# Shaping a minibinder against an Aneurinibacillus DUF3813 protein

A lone phenylalanine stands out in the binding site of this target, a DUF3813 domain-containing protein from Aneurinibacillus. It is the only aromatic side chain on a helical surface rich in glutamine, asparagine and charged residues.

Target sequence, possibly one domain of the protein: MRNQLVQDAQQSLNNAFQAVSQLEGTPNEKQVMNSARNAMEHARRAIEQVRSHGEEQTVDEMERQIEQLQARFESAQDDSAKHIN

Starting binder, 68 residues long: SEEALKKLKAMSPEELKKNAREIMDFLNPDYSEVAKKMQSGGEEAEELEKIAQEIQQIQQKVLLALSQ

The two are predicted to dock like this:
């Protein structure tokens, strides 16, 4: 069960990486932006499930990954805002 | 890339834990590239899925090593 929670959380992170990568390639697409935001939110919830079971070093690595994704997401949004306005 | 995954599969839990950050930073871009190619479709989808599964297995090994 604990290993399944970790596996599920990393799968959620992998899906978020894919969605953010897609956003970076098409930053003006609202559907793609919403998909990336939702994938990141899903990953954050999955990481919290892992945290509630006490795997601190694993959670620290997963949080590092989501922080990396957040920075990339924000960068892609900044580029989109420039082109929209 | 395939040779790199083979080397990562052979690494001990101690090596995986020691280098976890670098390994995960390497694997995450590889997963995104494979998934992108799978979404584009094409005749290589079965091979790409196998590679994605190998990446996920190594990710699991790294995370398991961190939990020990």
């Amino acid at each position: 069960m604990r290993n399944q929670l970790v596996q599920d959380a990393q799968q959620s992170l992998n899906n978020a990486f894919q969605a953010v990568s897609q956003l970076e390639g098409t930053p003006n697409e609202k559907q793609v932006m919403n998909s990336a935001r939702n994938a990141m939110e899903h990953a954050r919830r999955a990481i919290e499930q892992v945290r509630s079971h006490g795997e601190e070093q694993t959670v620290d690595e997963m949080e590092r990954q989501i922080e990396q994704l957040q920075a990339r997401f924000e960068s892609a949004q900044d580029d989109s805002a420039k082109h929209i306005n | 890339s395939e040779e790199a995954l083979k080397k990562l599969k052979a690494m001990s839990p101690e090596e995986l834990k020691k280098n976890a950050r670098e390994i995960m930073d390497f694997l995450n871009p590889d997963y995104s590239e494979v998934a992108k190619k799978m979404q584009s479709g094409g005749e290589e989808a079965e091979e790409l899925e196998k590679i994605a599964q190998e990446i996920q297995q190594i990710q699991q090994k790294v995370l398991l090593a961190l939990s020990q």

All structures and binding effects here are computed, not measured, and may be mistaken. Each step makes one substitution in the parent sequence, the best design so far, and is compared with it.

## The starting contacts of binder helices 2 and 3

Step 1. Binder Tyr31, in helix 2, rests against target Asn14. What does Tyr31Leu do?

Result: The variant ranks lower. Leu31 meets target Phe17 instead, and contacts shift elsewhere: binder Lys36 gains a salt bridge to target Glu24, while binder Leu63 and Leu66 lose touch with target Val6 and Glu61, respectively. The binder may be settling into a less favorable position.

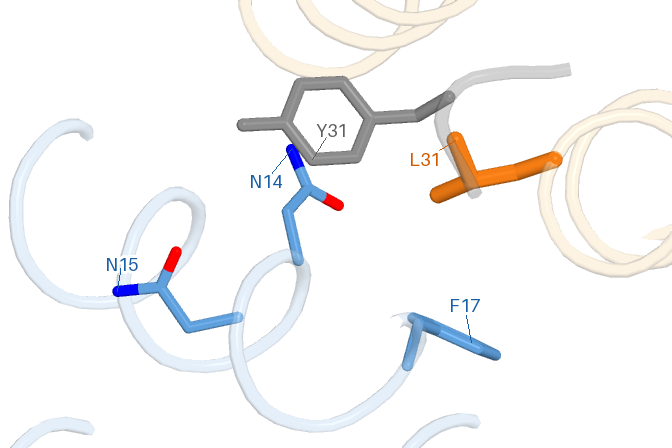
Tyr31Leu, with the old side chain gray, the new one orange, and target Asn14, Asn15 and Phe17 blue. Only one of the repeated predictions is pictured each time, with dashes for its possible hydrogen bonds; the description keeps to bonds found in a majority of the models.

Step 2. Tyr31Phe keeps the ring beside target Asn14 and removes only the hydroxyl. How does it fare?

Result: Predicted binding is greatly reduced, and the binder cannot be placed reliably. The hydroxyl seems to matter in this sequence, though the contacts do not show why.

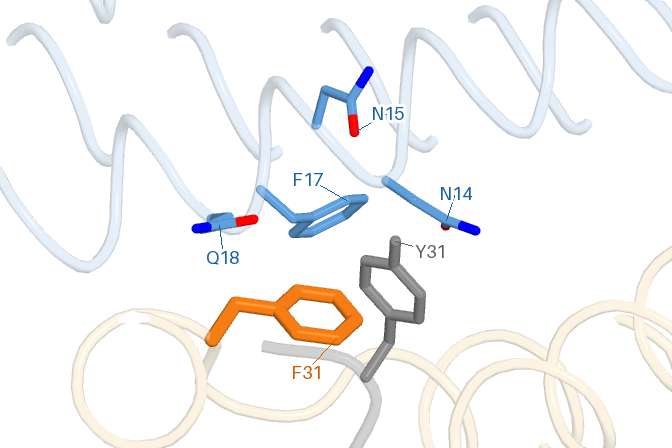
Tyr31Phe overlaid on the parent's pose, near target Asn14, Asn15, Phe17 and Gln18.

Step 3. Near the end of helix 3, binder Leu66 lies against target Thr58 and Glu61. What follows from Leu66Phe?

Result: It ranks far lower, with no dependable binding geometry. A rigid aromatic ring may not fit where leucine does.

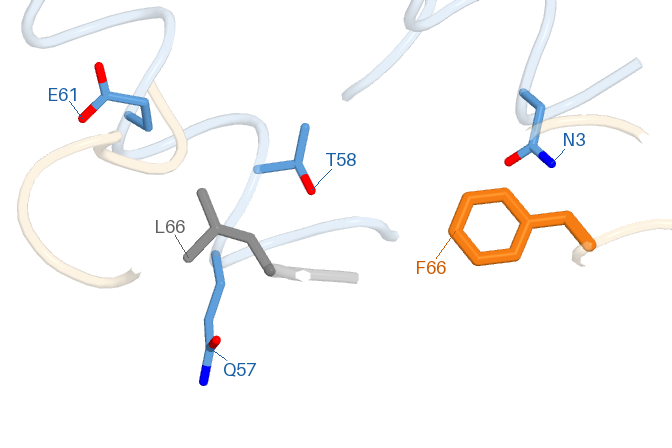
Leu66Phe overlaid on the parent's pose, near target Gln57, Thr58 and Glu61.

Step 4. Binder Asn28, in helix 2, touches target Phe17. What is the effect of Asn28Thr?

Result: Predicted binding is essentially unchanged, and the parent sequence keeps asparagine. Thr28 also touches target Phe17, and binder Leu66 reaches target Gln57 to no evident benefit.

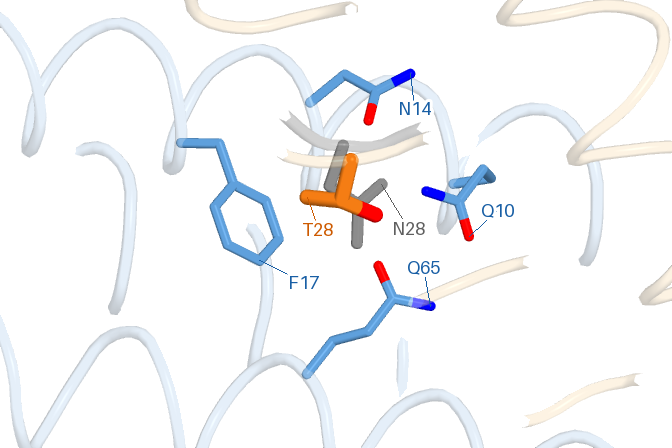
Asn28Thr with target Gln10, Asn14, Phe17 and Gln65.

Step 5. In helix 3, binder Gln59 lies along target Gln10 and hydrogen-bonds to target Asn14. How does Gln59Ser compare?

Result: It is predicted to impair binding severely. No clear pose emerges, probably because serine is too short to make glutamine's contacts.

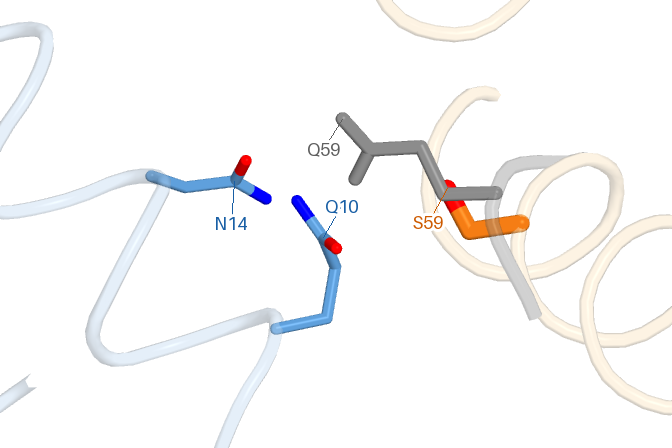
Gln59Ser overlaid on the parent's pose, near target Gln10 and Asn14.

Step 6. Binder Leu63, in helix 3, nestles among target Val6, Gln10, Thr58 and Met62, with a backbone hydrogen bond to that threonine. What happens with Leu63Ser?

Result: The variant is far inferior by the score, and its placement is uncertain. A small polar side chain presumably leaves one of the site's few hydrophobic patches unfilled.

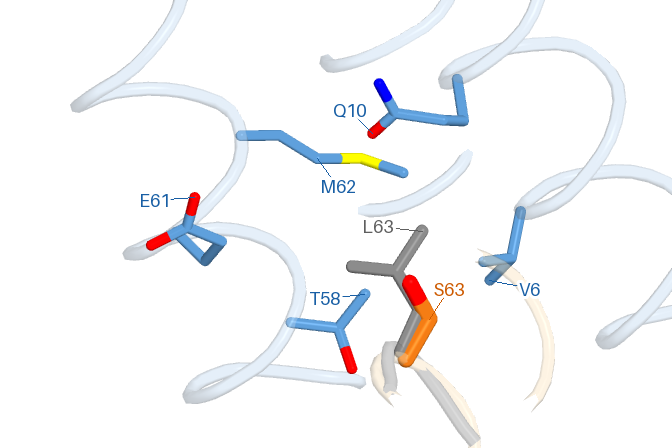
Leu63Ser overlaid on the parent's pose, near target Val6, Gln10, Thr58 and Met62.

## Helix 2, facing target Phe17 and Arg64

Step 7. Binder Ser32 only grazes target Phe17 and Ser21. What does Ser32Ile do?

Result: It is predicted to improve binding and joins the parent sequence. Ile32 presses against target Phe17, and binder Lys36 gains a hydrogen bond to target Ser21. Covering the aromatic ring with a nonpolar side chain is the likely benefit.

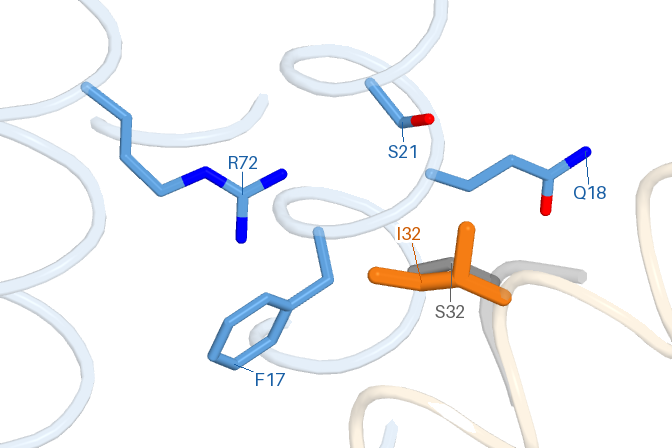
Ser32Ile with target Phe17, Gln18, Ser21 and Arg72.

Step 8. Binder Tyr31, now next to Ile32, still touches target Asn14. How does Tyr31Phe fare here?

Result: It is predicted to be harmless but brings no gain, so tyrosine stays. Phe31 keeps the contact with target Asn14. Binder Ile32, the only difference from step 2, may steady the interface enough to make the hydroxyl dispensable.

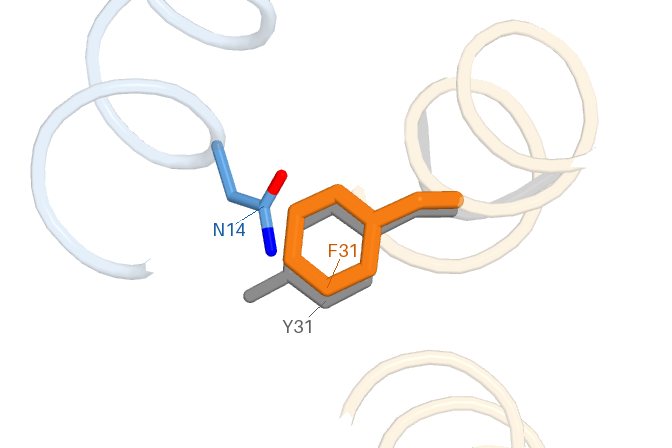
Tyr31Phe beside target Asn14.

Step 9. Binder Asn28 now hydrogen-bonds to target Gln65 as well as touching target Phe17. What comes of Asn28Phe?

Result: Predicted binding is reduced, although Phe28 contacts target Asn14, Phe17 and Gln65. The hydrogen bond is gone, and the ring may be too bulky for this partly polar spot.

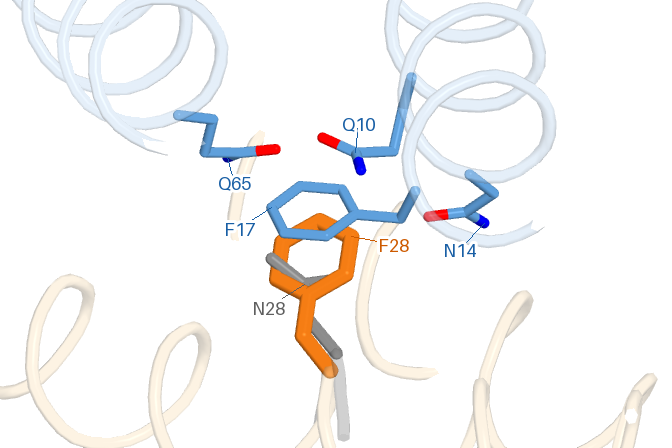
Asn28Phe with target Gln10, Asn14, Phe17 and Gln65.

Step 10. Binder Ile32 sits against target Phe17. How does Ile32Tyr compare?

Result: Tyrosine ranks lower. It spreads over target Phe17, Gln18 and Ser21, and binder Lys36 loses its hydrogen bond to that serine. The larger side chain may crowd its surroundings.

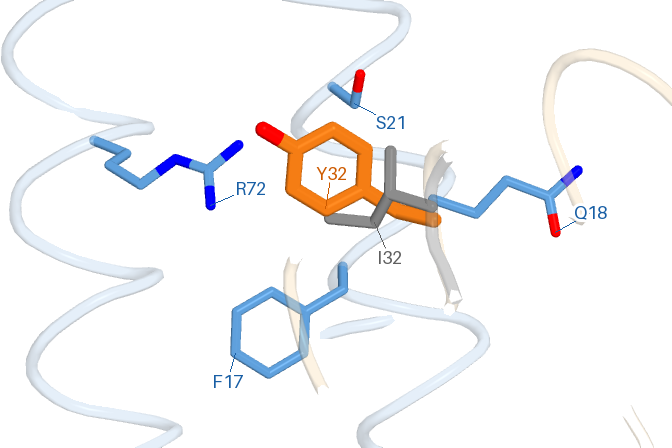
Ile32Tyr with target Phe17, Gln18, Ser21 and Arg72.

Step 11. Binder Arg21 lies against target Arg64, bringing like charges close together. What is the effect of Arg21Leu?

Result: The substitution is predicted to be very harmful, leaving no trustworthy pose. Arginines can stack despite their charges, and binder Asp25, which forms a salt bridge with target Arg64, may offset the repulsion. Leucine perhaps lacks the reach or shape for this arrangement.

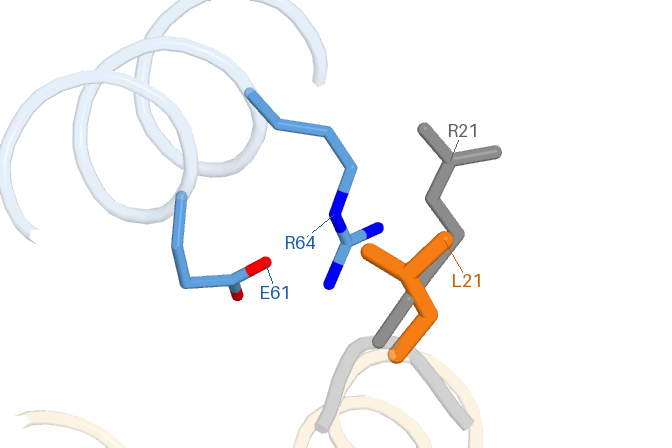
Arg21Leu with target Glu61 and Arg64.

Step 12. With binder Ile32 in place, Asn28Thr replaces a side chain that touches target Phe17 and hydrogen-bonds to target Gln65. How does it rank?

Result: It ranks far higher and is carried forward. Thr28 stays against target Phe17 without the hydrogen bond. The same substitution is neutral in step 4, so its value depends on binder Ile32. One helical turn apart, the two branched side chains plausibly cover the ring together.

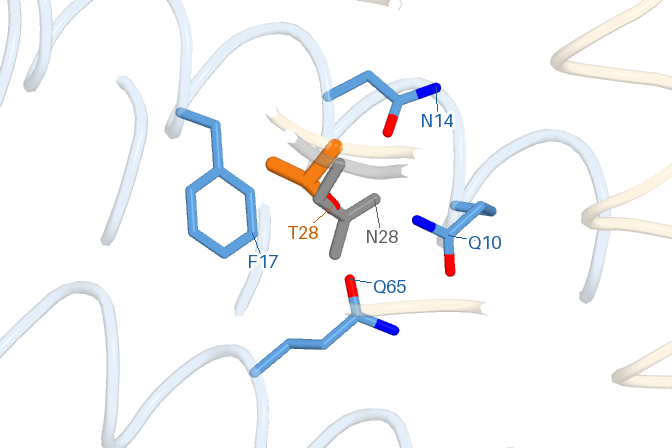
Asn28Thr with target Gln10, Asn14, Phe17 and Gln65.

## Along the target's first helix

Step 13. In helix 3, binder Gln60 touches target Gln7 and hydrogen-bonds to the backbone of target Asn3. What does Gln60Val do?

Result: Predicted binding is improved, and valine enters the parent sequence. Val60 fits against target Gln7 and Gln10. Binder Gln39 gains a hydrogen bond to target Gln22, and binder Gln56 and Leu63 reach target Gln11 and Glu61, respectively, while binder Lys36 loses its bond to target Ser21. The compact side chain may let the helices settle together more snugly.

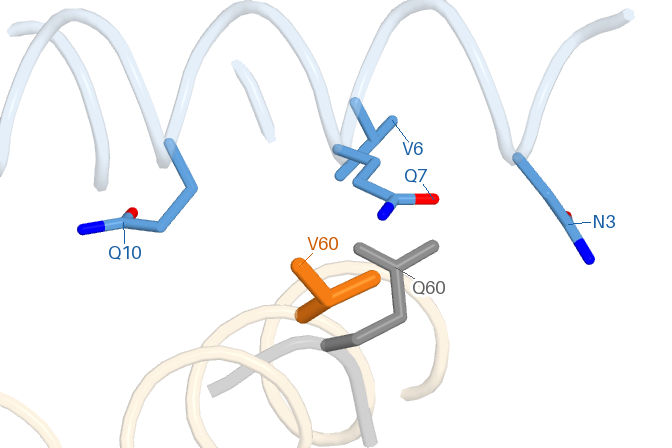
Gln60Val with target Asn3, Val6, Gln7 and Gln10.

Step 14. Binder Lys36, in helix 2, now just brushes target Ser21. What follows from Lys36Arg?

Result: The variant ranks about the same, and lysine remains. Arg36 finds no lasting partner on the target, suggesting that this position contributes little here.

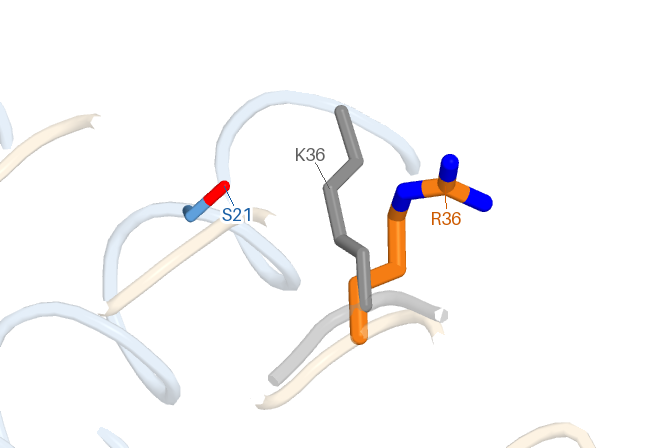
Lys36Arg beside target Ser21.

Step 15. Binder Ile32 now shares target Phe17 with binder Thr28. How does Ile32Tyr fare in this setting?

Result: It is far inferior by the score. Tyr32 leaves target Phe17, touches target Ser21 and Arg72, and hydrogen-bonds to target Glu24 and Arg72. Binder Gln59 gains a hydrogen bond to target Gln10, but binder Asp25 and Gln39 lose theirs to target Gln68 and Gln22. The new polar contacts apparently cannot repay these losses and the loss of packing against the ring.

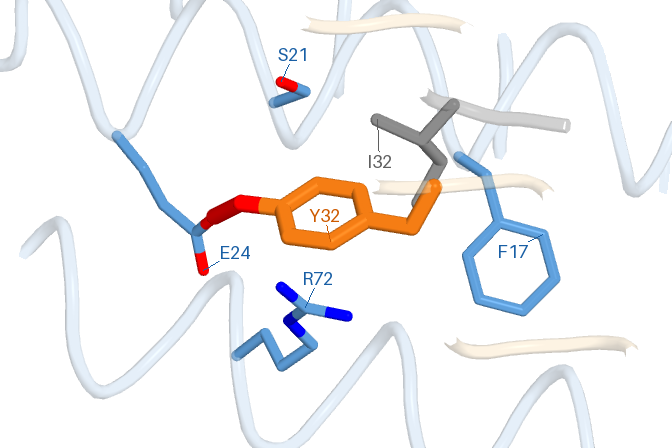
Ile32Tyr with target Phe17, Ser21, Glu24 and Arg72.

## Around target Thr58 and Asn14

Step 16. Binder Leu66 lies across target Gln57, Thr58 and Glu61. What happens with Leu66Asn?

Result: Predicted binding is sharply reduced. Asn66 makes only glancing contact with target Gln57. These target residues are polar, but their carbon atoms probably offer a surface that suits leucine better than an amide.

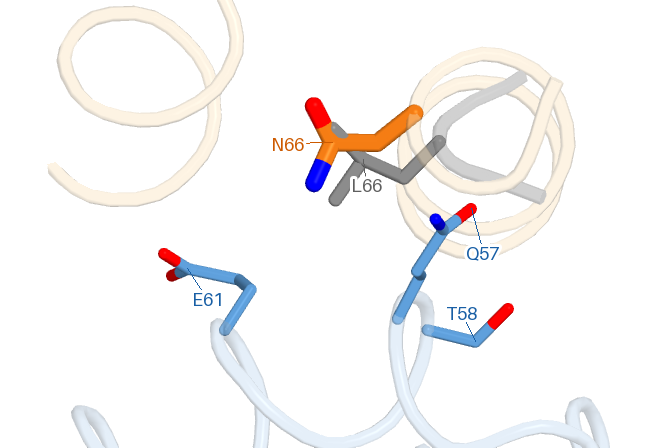
Leu66Asn with target Gln57, Thr58 and Glu61.

Step 17. Binder Leu63 is surrounded by target Val6, Gln10, Thr58, Glu61 and Met62. What does Leu63Glu do?

Result: It is predicted to impair binding greatly, and no convincing complex emerges. Glutamate would likely bury a charge against the target's valine and methionine, close to the like charge of target Glu61.

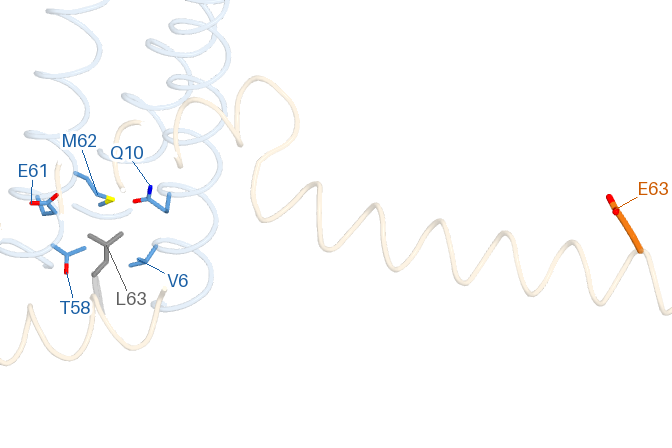
Leu63Glu overlaid on the parent's pose, near target Val6, Thr58, Glu61 and Met62.

Step 18. In helix 2, binder Tyr31 rests on target Asn14. How does Tyr31Thr compare?

Result: Threonine ranks lower. It still touches target Asn14, but binder Gln39 loses its hydrogen bond to target Gln22. A broad ring may support the helix's position better than a short side chain.

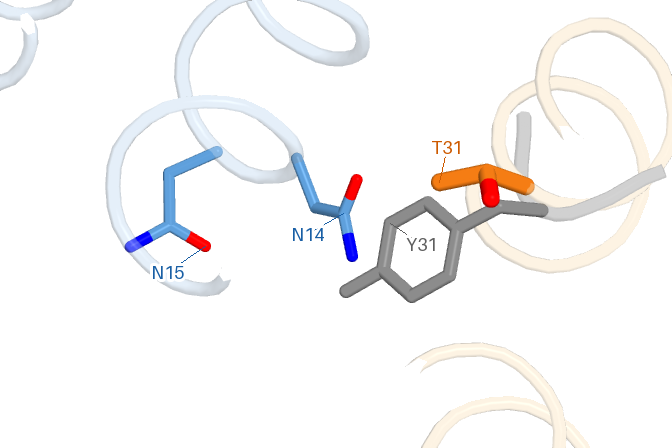
Tyr31Thr with target Asn14 and Asn15.

## The whole interface

The best design is Asn28Thr/Ser32Ile/Gln60Val. It ranks far higher than the start, and its interface is modelled with confidence.

Final sequence: SEEALKKLKAMSPEELKKNAREIMDFLTPDYIEVAKKMQSGGEEAEELEKIAQEIQQIQVKVLLALSQ

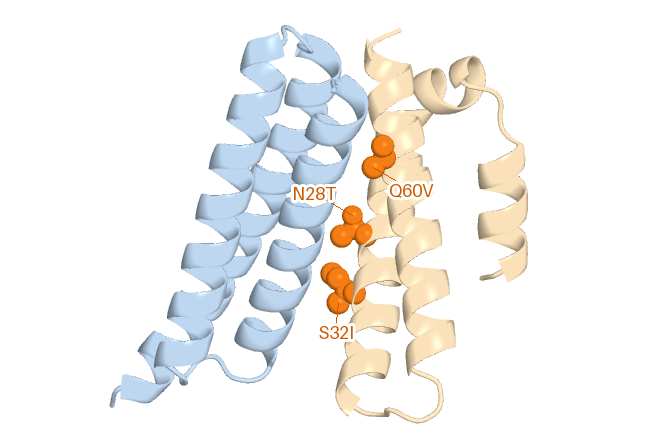
The final complex, with the target pale blue, the binder pale orange and the side chains that differ from the start as orange spheres.

On binder helix 2, the predictions favor compact, branched side chains around target Phe17: isoleucine at 32 and, once that is present, threonine at 28. They also favor keeping binder Arg21 against target Arg64 and an aromatic ring at binder position 31 against target Asn14, with tyrosine the safer choice.

On helix 3, they favor binder Gln59 for its reach to target Asn14, valine at 60 against target Gln7 and Gln10, leucine at 63 in the patch around target Val6 and Met62, and leucine at 66 across target Thr58 and Glu61.

The binder residues predicted to be harmful are bulky rings at 28, 32 or 66, leucine at 21, leucine or threonine at 31, serine at 59, and polar replacements for the leucines at 63 and 66. Polar as this target is, the predictions reward well-fitted packing more consistently than added hydrogen bonds.